A protein surface made almost entirely of loops, with charged side chains lying beside hydrophobic ones, poses a mixed chemical problem. A binder must cover the nonpolar groups while leaving the charges either solvated or suitably paired. The target here, a blue (type 1) copper domain-containing protein from Alphaproteobacteria, presented such a surface to a nanobody. All structures and binding outcomes described below were computed, and none was measured in an assay.

Target sequence: MFSEKVVYIDSGDTVFWKATDKGHNVEFVKGAVPTGVEAFKSKLNVDTEYKFSIPGIYAYWCTPHKTMGMIGFVVVGNDLSNFNDVAKKKFLGKSKKIAKTILEQINK

Starting nanobody: QVQLQESGGGLVQPGGSLRLSCAASGTLADIYTLGWYRQAPGKERELVASIDGDGTTLYAESVEGRFTISRDNVKNTLYLQMNSLKPEDTAMYYCRDFDRGSWGQGTQVTVSS

Residues are numbered sequentially along each chain, not by an antibody scheme. Substitutions were made only in the nanobody, and each variant was built on and compared with the best design so far, called the reference.

In the starting model, Y32 of CDR1 lay against target T67 and L92. Target P64 was surrounded by the binder's T33 (CDR1), L47 (framework), L58 (CDR2) and F98 (CDR3). Elsewhere in CDR2, D52 formed a salt bridge with target K66, and T57 made a backbone hydrogen bond to target K41. D99 of CDR3 was hydrogen-bonded to target T67.

Variant 1 combined F98G and G101F in CDR3, and the modelled interaction got weaker. F98 had rested on target P64, H65 and M68, whereas G101 only grazed M68. The variant could not be placed on the target reliably. Moving the aromatic ring along the loop may have uncovered one patch or crowded another, and exchanging glycines could also have altered the loop's shape.

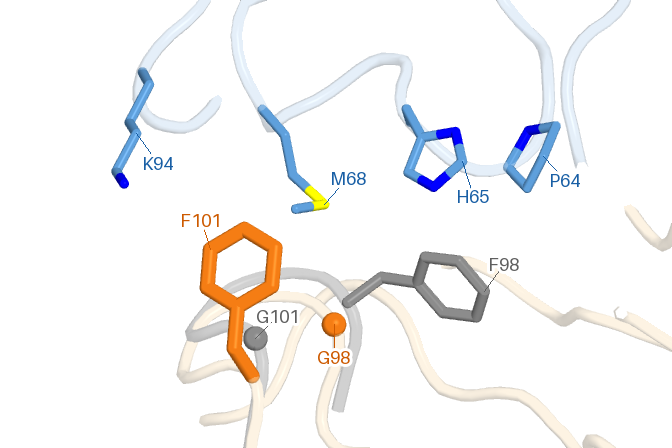
F98G and G101F near target P64, H65 and M68, with old side chains in gray, new ones in orange and target residues in blue. Dashes in these pictures mark polar contacts in a single prediction; the discussion ignores those that don't recur across predictions.

Variant 2, carrying Y32A in CDR1 and Y59I in CDR2, was predicted to weaken binding. Y32 had covered target T67 and L92, while Y59 made only a glancing contact with target L44. No dependable arrangement of the complex emerged. Alanine cannot replace the surface of a tyrosine ring, which made Y32A a plausible cause, although it was not tested alone.

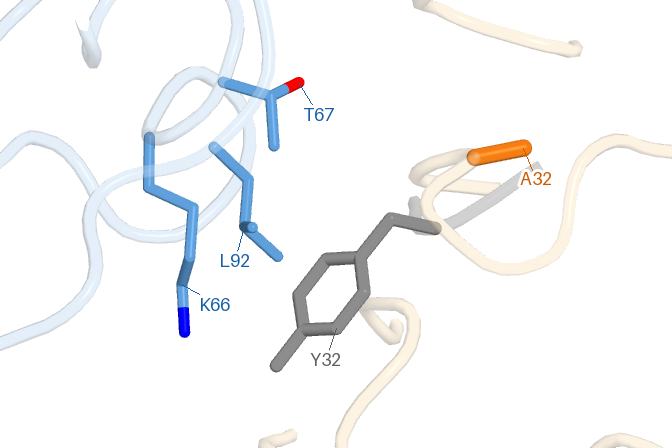
Y32A beside target K66, T67 and L92.

In variant 3, Y59L was joined by R96L in CDR3, and predicted binding weakened. Both original side chains had been peripheral, Y59 brushing target L44 and R96 brushing target H65 and M68. The variant's position on the target was uncertain, and such light contacts did not explain the decline.

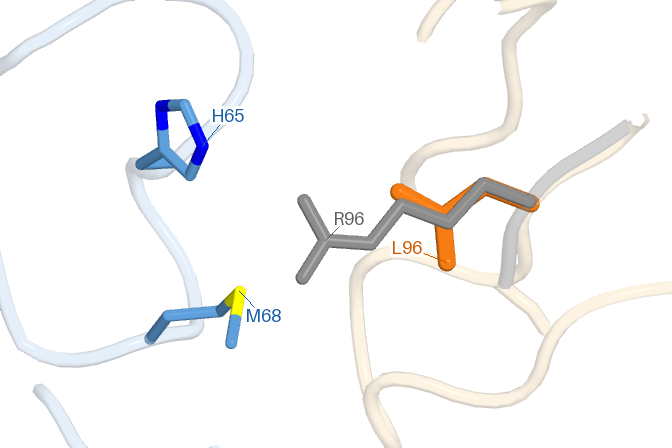
R96L near target H65 and M68.

Variant 4 introduced Y32P and D99N, which weakened the modelled interaction. These substitutions affected both partners of target T67, the ring that packed against it and the carboxylate that hydrogen-bonded to it. Proline restricts the backbone and asparagine lacks the charge of aspartate, so either might have contributed. There was no trustworthy model of the complex to distinguish them.

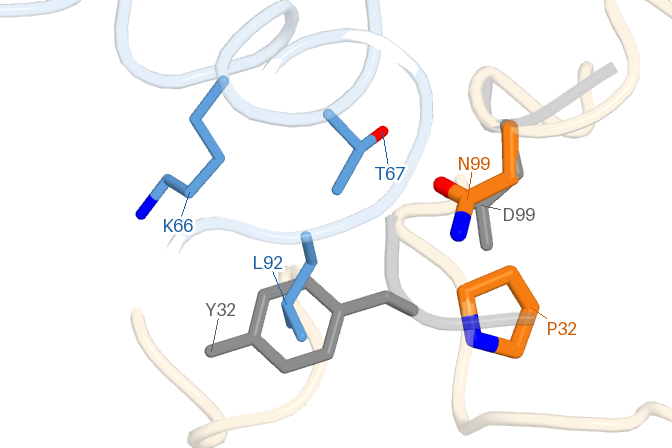
Y32P and D99N near target K66, T67 and L92, with the variant laid onto the earlier design's pose.

Variant 5 contained only L58S, in CDR2, and was predicted to bind more weakly. The leucine had lain against target L44, T63 and P64, and with serine the nanobody found no well-defined placement. In this background, the loss of nonpolar surface apparently went uncompensated.

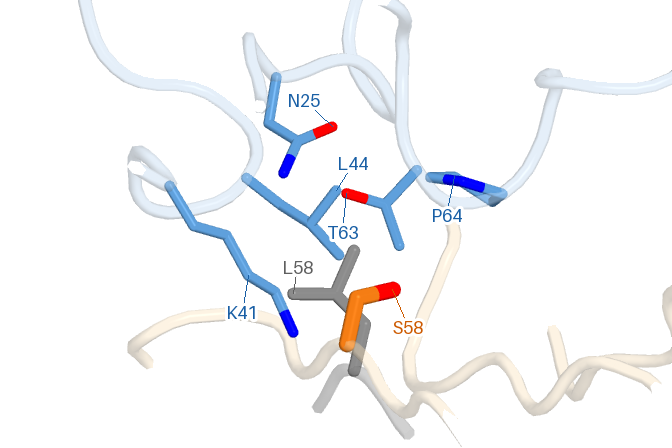
L58S among target L44, T63 and P64.

With F98L alone, in variant 6, the modelled interaction was essentially unchanged. Phenylalanine had packed against target P64, H65 and M68, whereas leucine only skimmed these residues and target T67. Close aromatic packing here therefore seemed dispensable. The starting design remained the reference.

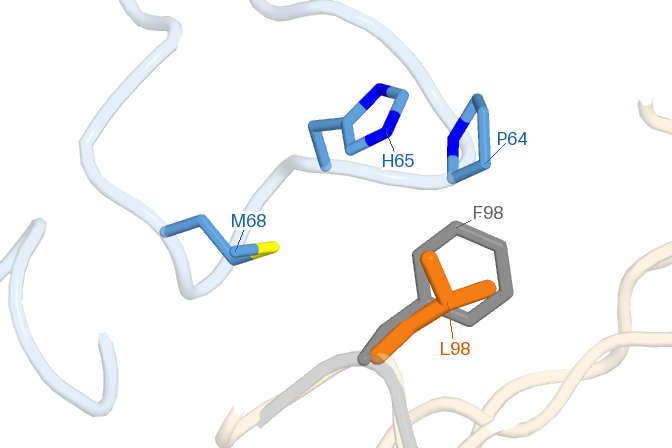
F98L facing target P64, H65 and M68.

Variant 7 paired T56D with L58S in CDR2, and the modelled interaction got much stronger. T56 had made little contact with target K41 and T63, but D56 formed salt bridges with target K41 and K66. Those lysines presumably outweighed the repulsion from nearby target E27. S58 still met target L44 and T63, though no longer P64. The backbone of binder Y59 gained a hydrogen bond to the backbone of target L44, and framework E61 settled against target K43 and V46, while the bond from D99 to target T67 was lost.

This variant differed from variant 5 only by T56D, so the aspartate accounted for the difference between them. Whether serine was better than leucine alongside D56 was not tested. Both substitutions were carried forward in the new reference.

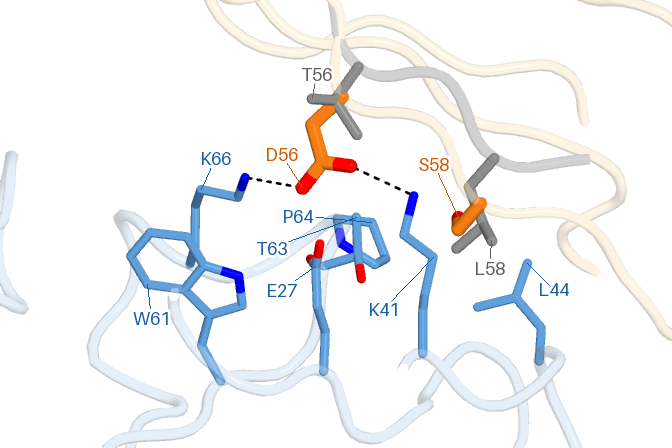
T56D and L58S with target E27, K41, L44, T63 and K66.

Variant 8 made the substitution Y59W, with no appreciable effect on predicted binding. Tryptophan preserved the backbone hydrogen bond to target L44, as was reasonable for a bond that uses no side-chain atoms. The larger ring added no packing, and binder S50 lost its contact with target P64. The reference was retained.

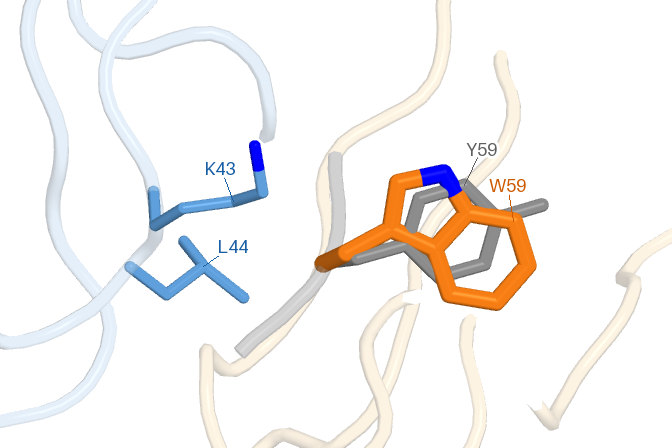
Y59W next to target K43 and L44.

S50N, the CDR2 substitution in variant 9, was predicted to weaken binding greatly. Serine had sat against target P64, and the asparagine variant yielded no reliable complex. Since variant 8 had lost that contact at no evident cost, the likelier problem was fitting a larger polar amide beside the proline ring.

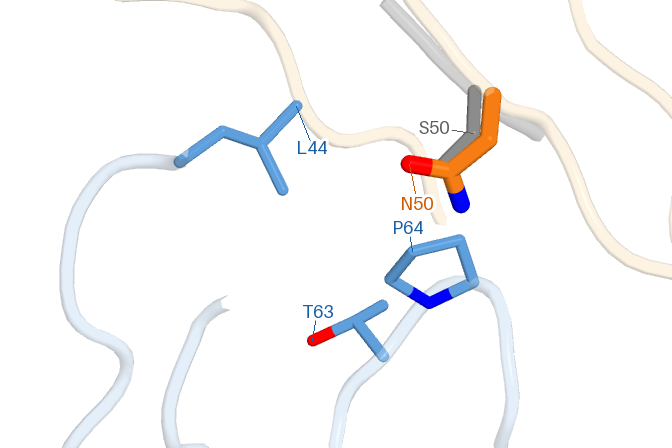
S50N near target L44, T63 and P64.

Variant 10 brought together T33E and F98L, and the modelled interaction became far weaker. Both original residues had packed on target P64, with F98 also reaching target H65 and M68, and the variant's binding geometry was unresolved. F98L had been tolerated earlier, so suspicion fell on T33E, which would put a long, charged side chain against a nonpolar ring. It was not, however, examined separately.

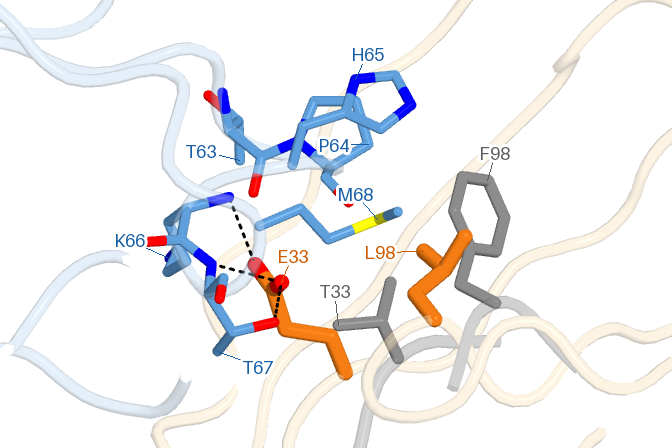
T33E and F98L around target P64, H65 and M68.

Variant 11 tested Y59I alone and was predicted to strengthen binding. Isoleucine kept the backbone hydrogen bond to target L44 and added packing against target K43, while framework E46 gained a salt bridge with target K22. A lysine has a hydrocarbon stem beneath its charged tip, and the branched isoleucine probably suited that surface. The same substitution had accompanied Y32A in variant 2, in a different background, which shows how a paired result can conceal a useful change. Variant 11 became the reference.

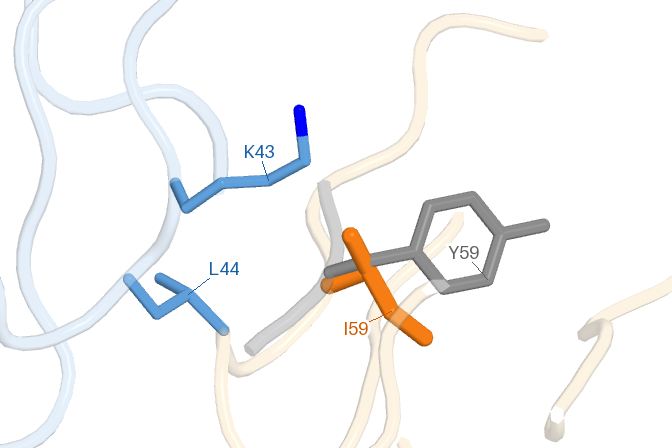
Y59I next to target K43 and L44.

In variant 12, F98L and R100G were combined in CDR3, and the modelled interaction got stronger. Leucine again made only light contact with target P64, H65 and M68, where phenylalanine had packed closely. Neither arginine nor glycine at position 100 touched the target consistently, but D99 recovered its hydrogen bond to target T67. A more flexible loop, or the removal of a positive charge near a lysine-rich target, might have helped. Neither substitution was isolated in this background, and both passed into the new reference.

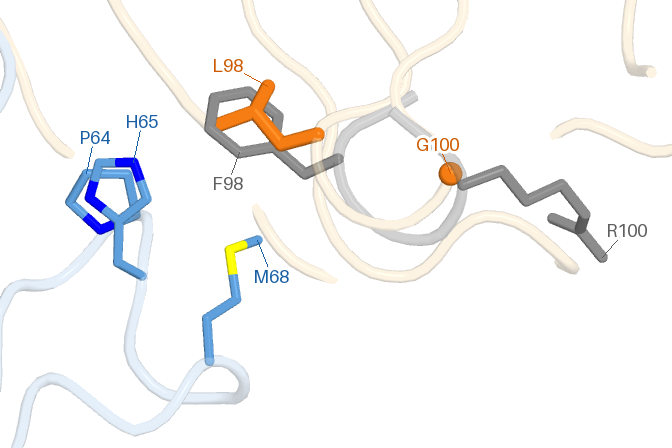
F98L and R100G with target P64, H65 and M68.

Variant 13 carried S58N and L98F, and predicted binding fell sharply. S58 had fitted against target L44 and T63, and L98 had only brushed target P64, H65 and M68. The variant had no convincing placement. Asparagine may have been a poor match for the partly nonpolar surface at position 58, but the restored phenylalanine could also have contributed.

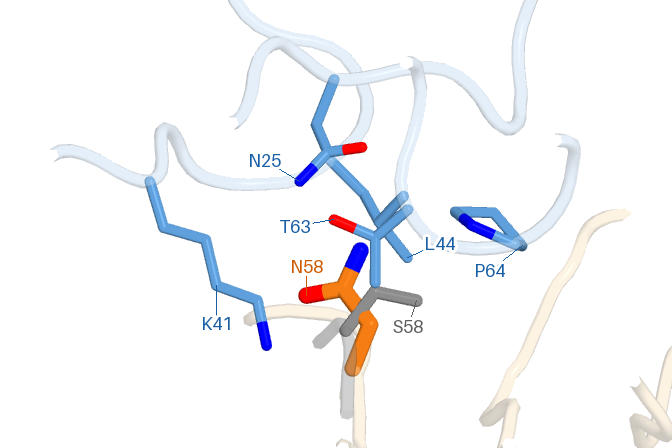
S58N among target N25, L44, T63 and P64.

For variant 14, with T33L and L98R, the modelled interaction was much weaker. T33 had packed on target P64, and L98 had lain at the edge of the same patch. Without a credible bound structure, the cause could only be inferred. Leucine, like glutamate before it, may have been too large for position 33, or arginine may have been ill suited to the neighbourhood of target P64 and M68.

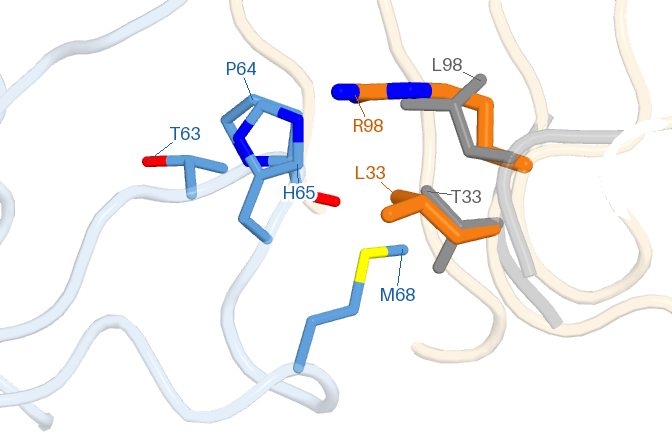
T33L and L98R near target P64, H65 and M68, with the variant laid onto the earlier design's pose.

Variant 15 made the reversion I59Y, which was predicted to weaken binding. The backbone hydrogen bond to target L44 persisted, but the packing against target K43 disappeared. This mirrored variant 11 and supported the inference that isoleucine's advantage lay in its side-chain contact.

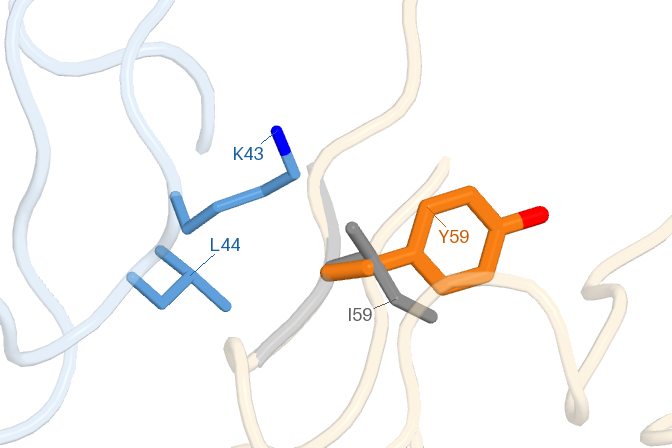
I59Y next to target K43 and L44.

Variant 16 combined D56S and T57G in CDR2, and the modelled interaction got far weaker. Serine replaced the salt bridges to target K41 and K66 with a hydrogen bond to K41. Relief of the repulsion from target E27, and new packing of binder L98 on target P64, did not compensate. G57 retained the backbone hydrogen bond to K41. Loss of the negative charge was the likeliest explanation, in agreement with variant 7, although glycine might also have loosened the loop.

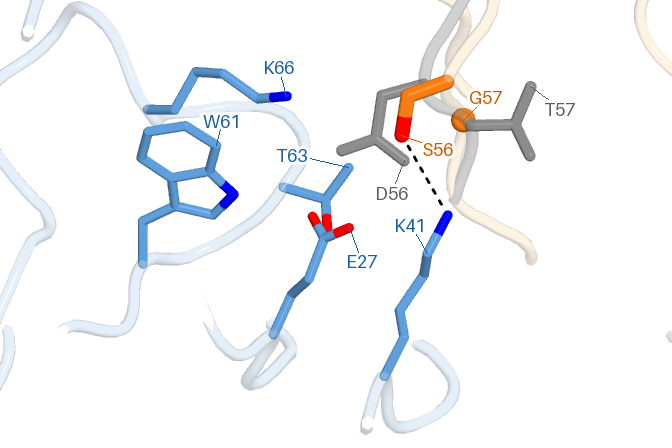
D56S and T57G with target E27, K41 and K66.

With T57S and I59L, variant 17 showed weaker predicted binding. The backbone hydrogen bonds to target K41 and L44 both survived, but leucine did not reproduce the packing of isoleucine against target K43. The two isomers branch at different carbons, so shape may have mattered more than hydrophobicity. A contribution from T57S could not be excluded.

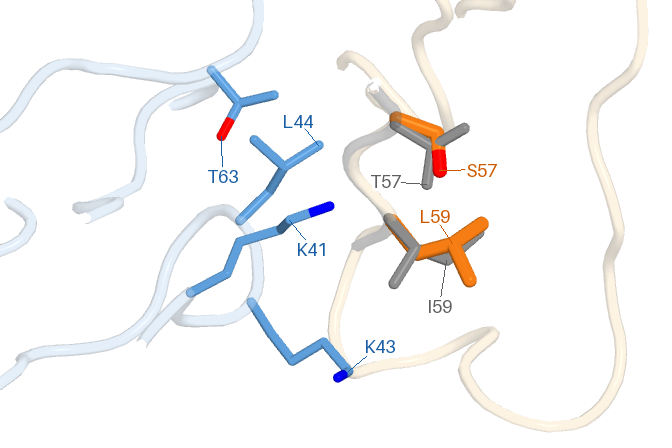
T57S and I59L beside target K41, K43, L44 and T63.

Variant 18 introduced S58F and L98F, and these were predicted to weaken binding severely. Serine had sat against target L44 and T63, and leucine had lightly touched target P64, H65 and M68. The variant could not be positioned with confidence. An aromatic ring may have overfilled the space at position 58, but L98F was present here as in variant 13, so neither result could be assigned to position 58 alone.

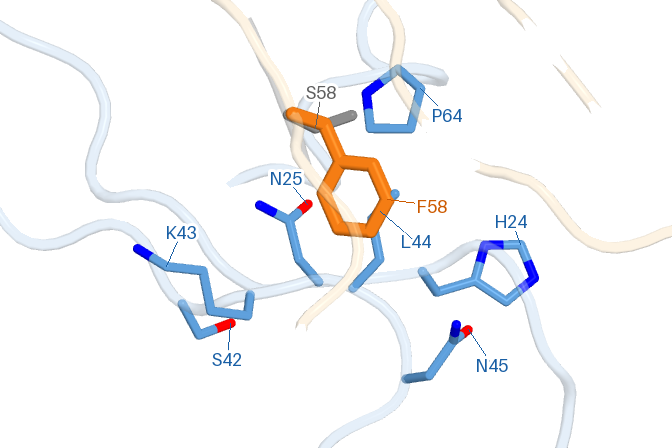
S58F near target N25, L44 and P64, with the variant laid onto the earlier design's pose.

The best design overall was variant 12, which carried T56D, L58S, Y59I, F98L and R100G. Its interface was modelled with confidence, and it was predicted to bind far more strongly than the starting nanobody.

Final nanobody: QVQLQESGGGLVQPGGSLRLSCAASGTLADIYTLGWYRQAPGKERELVASIDGDGDTSIAESVEGRFTISRDNVKNTLYLQMNSLKPEDTAMYYCRDLDGGSWGQGTQVTVSS

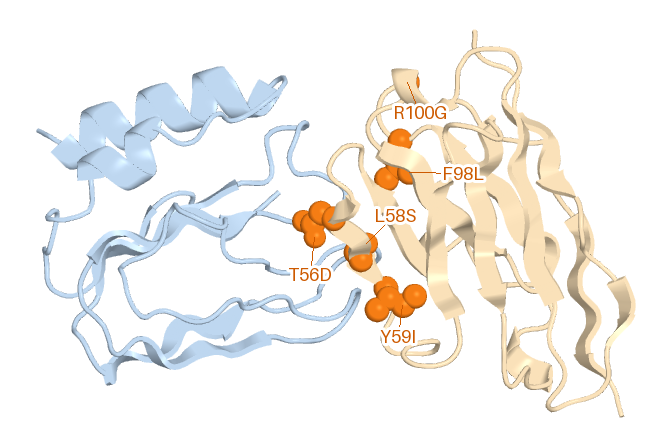
The whole final complex, with the target in pale blue, the binder in pale orange and the side chains that differ from the start as orange spheres.

The predictions favored a binder that met the target's lysines with carboxylates, above all D56 between target K41 and K66, supported by D52 at K66 and E46 at K22. They favored isoleucine at position 59 against target K43, with backbone hydrogen bonds from positions 57 and 59 to target K41 and L44. Around target P64, the preferred design had compact side chains at T33 and S50 alongside nonpolar L47, while S58 served only in the company of D56. Y32 and D99 engaged target T67, and leucine at 98 was favored together with glycine at 100.

The clearest things to avoid, according to these predictions, were asparagine at position 50 and an aromatic ring in place of I59. Paired substitutions also cautioned, less conclusively, against removing the charge at 56, enlarging T33 or S58, and giving up the ring of Y32.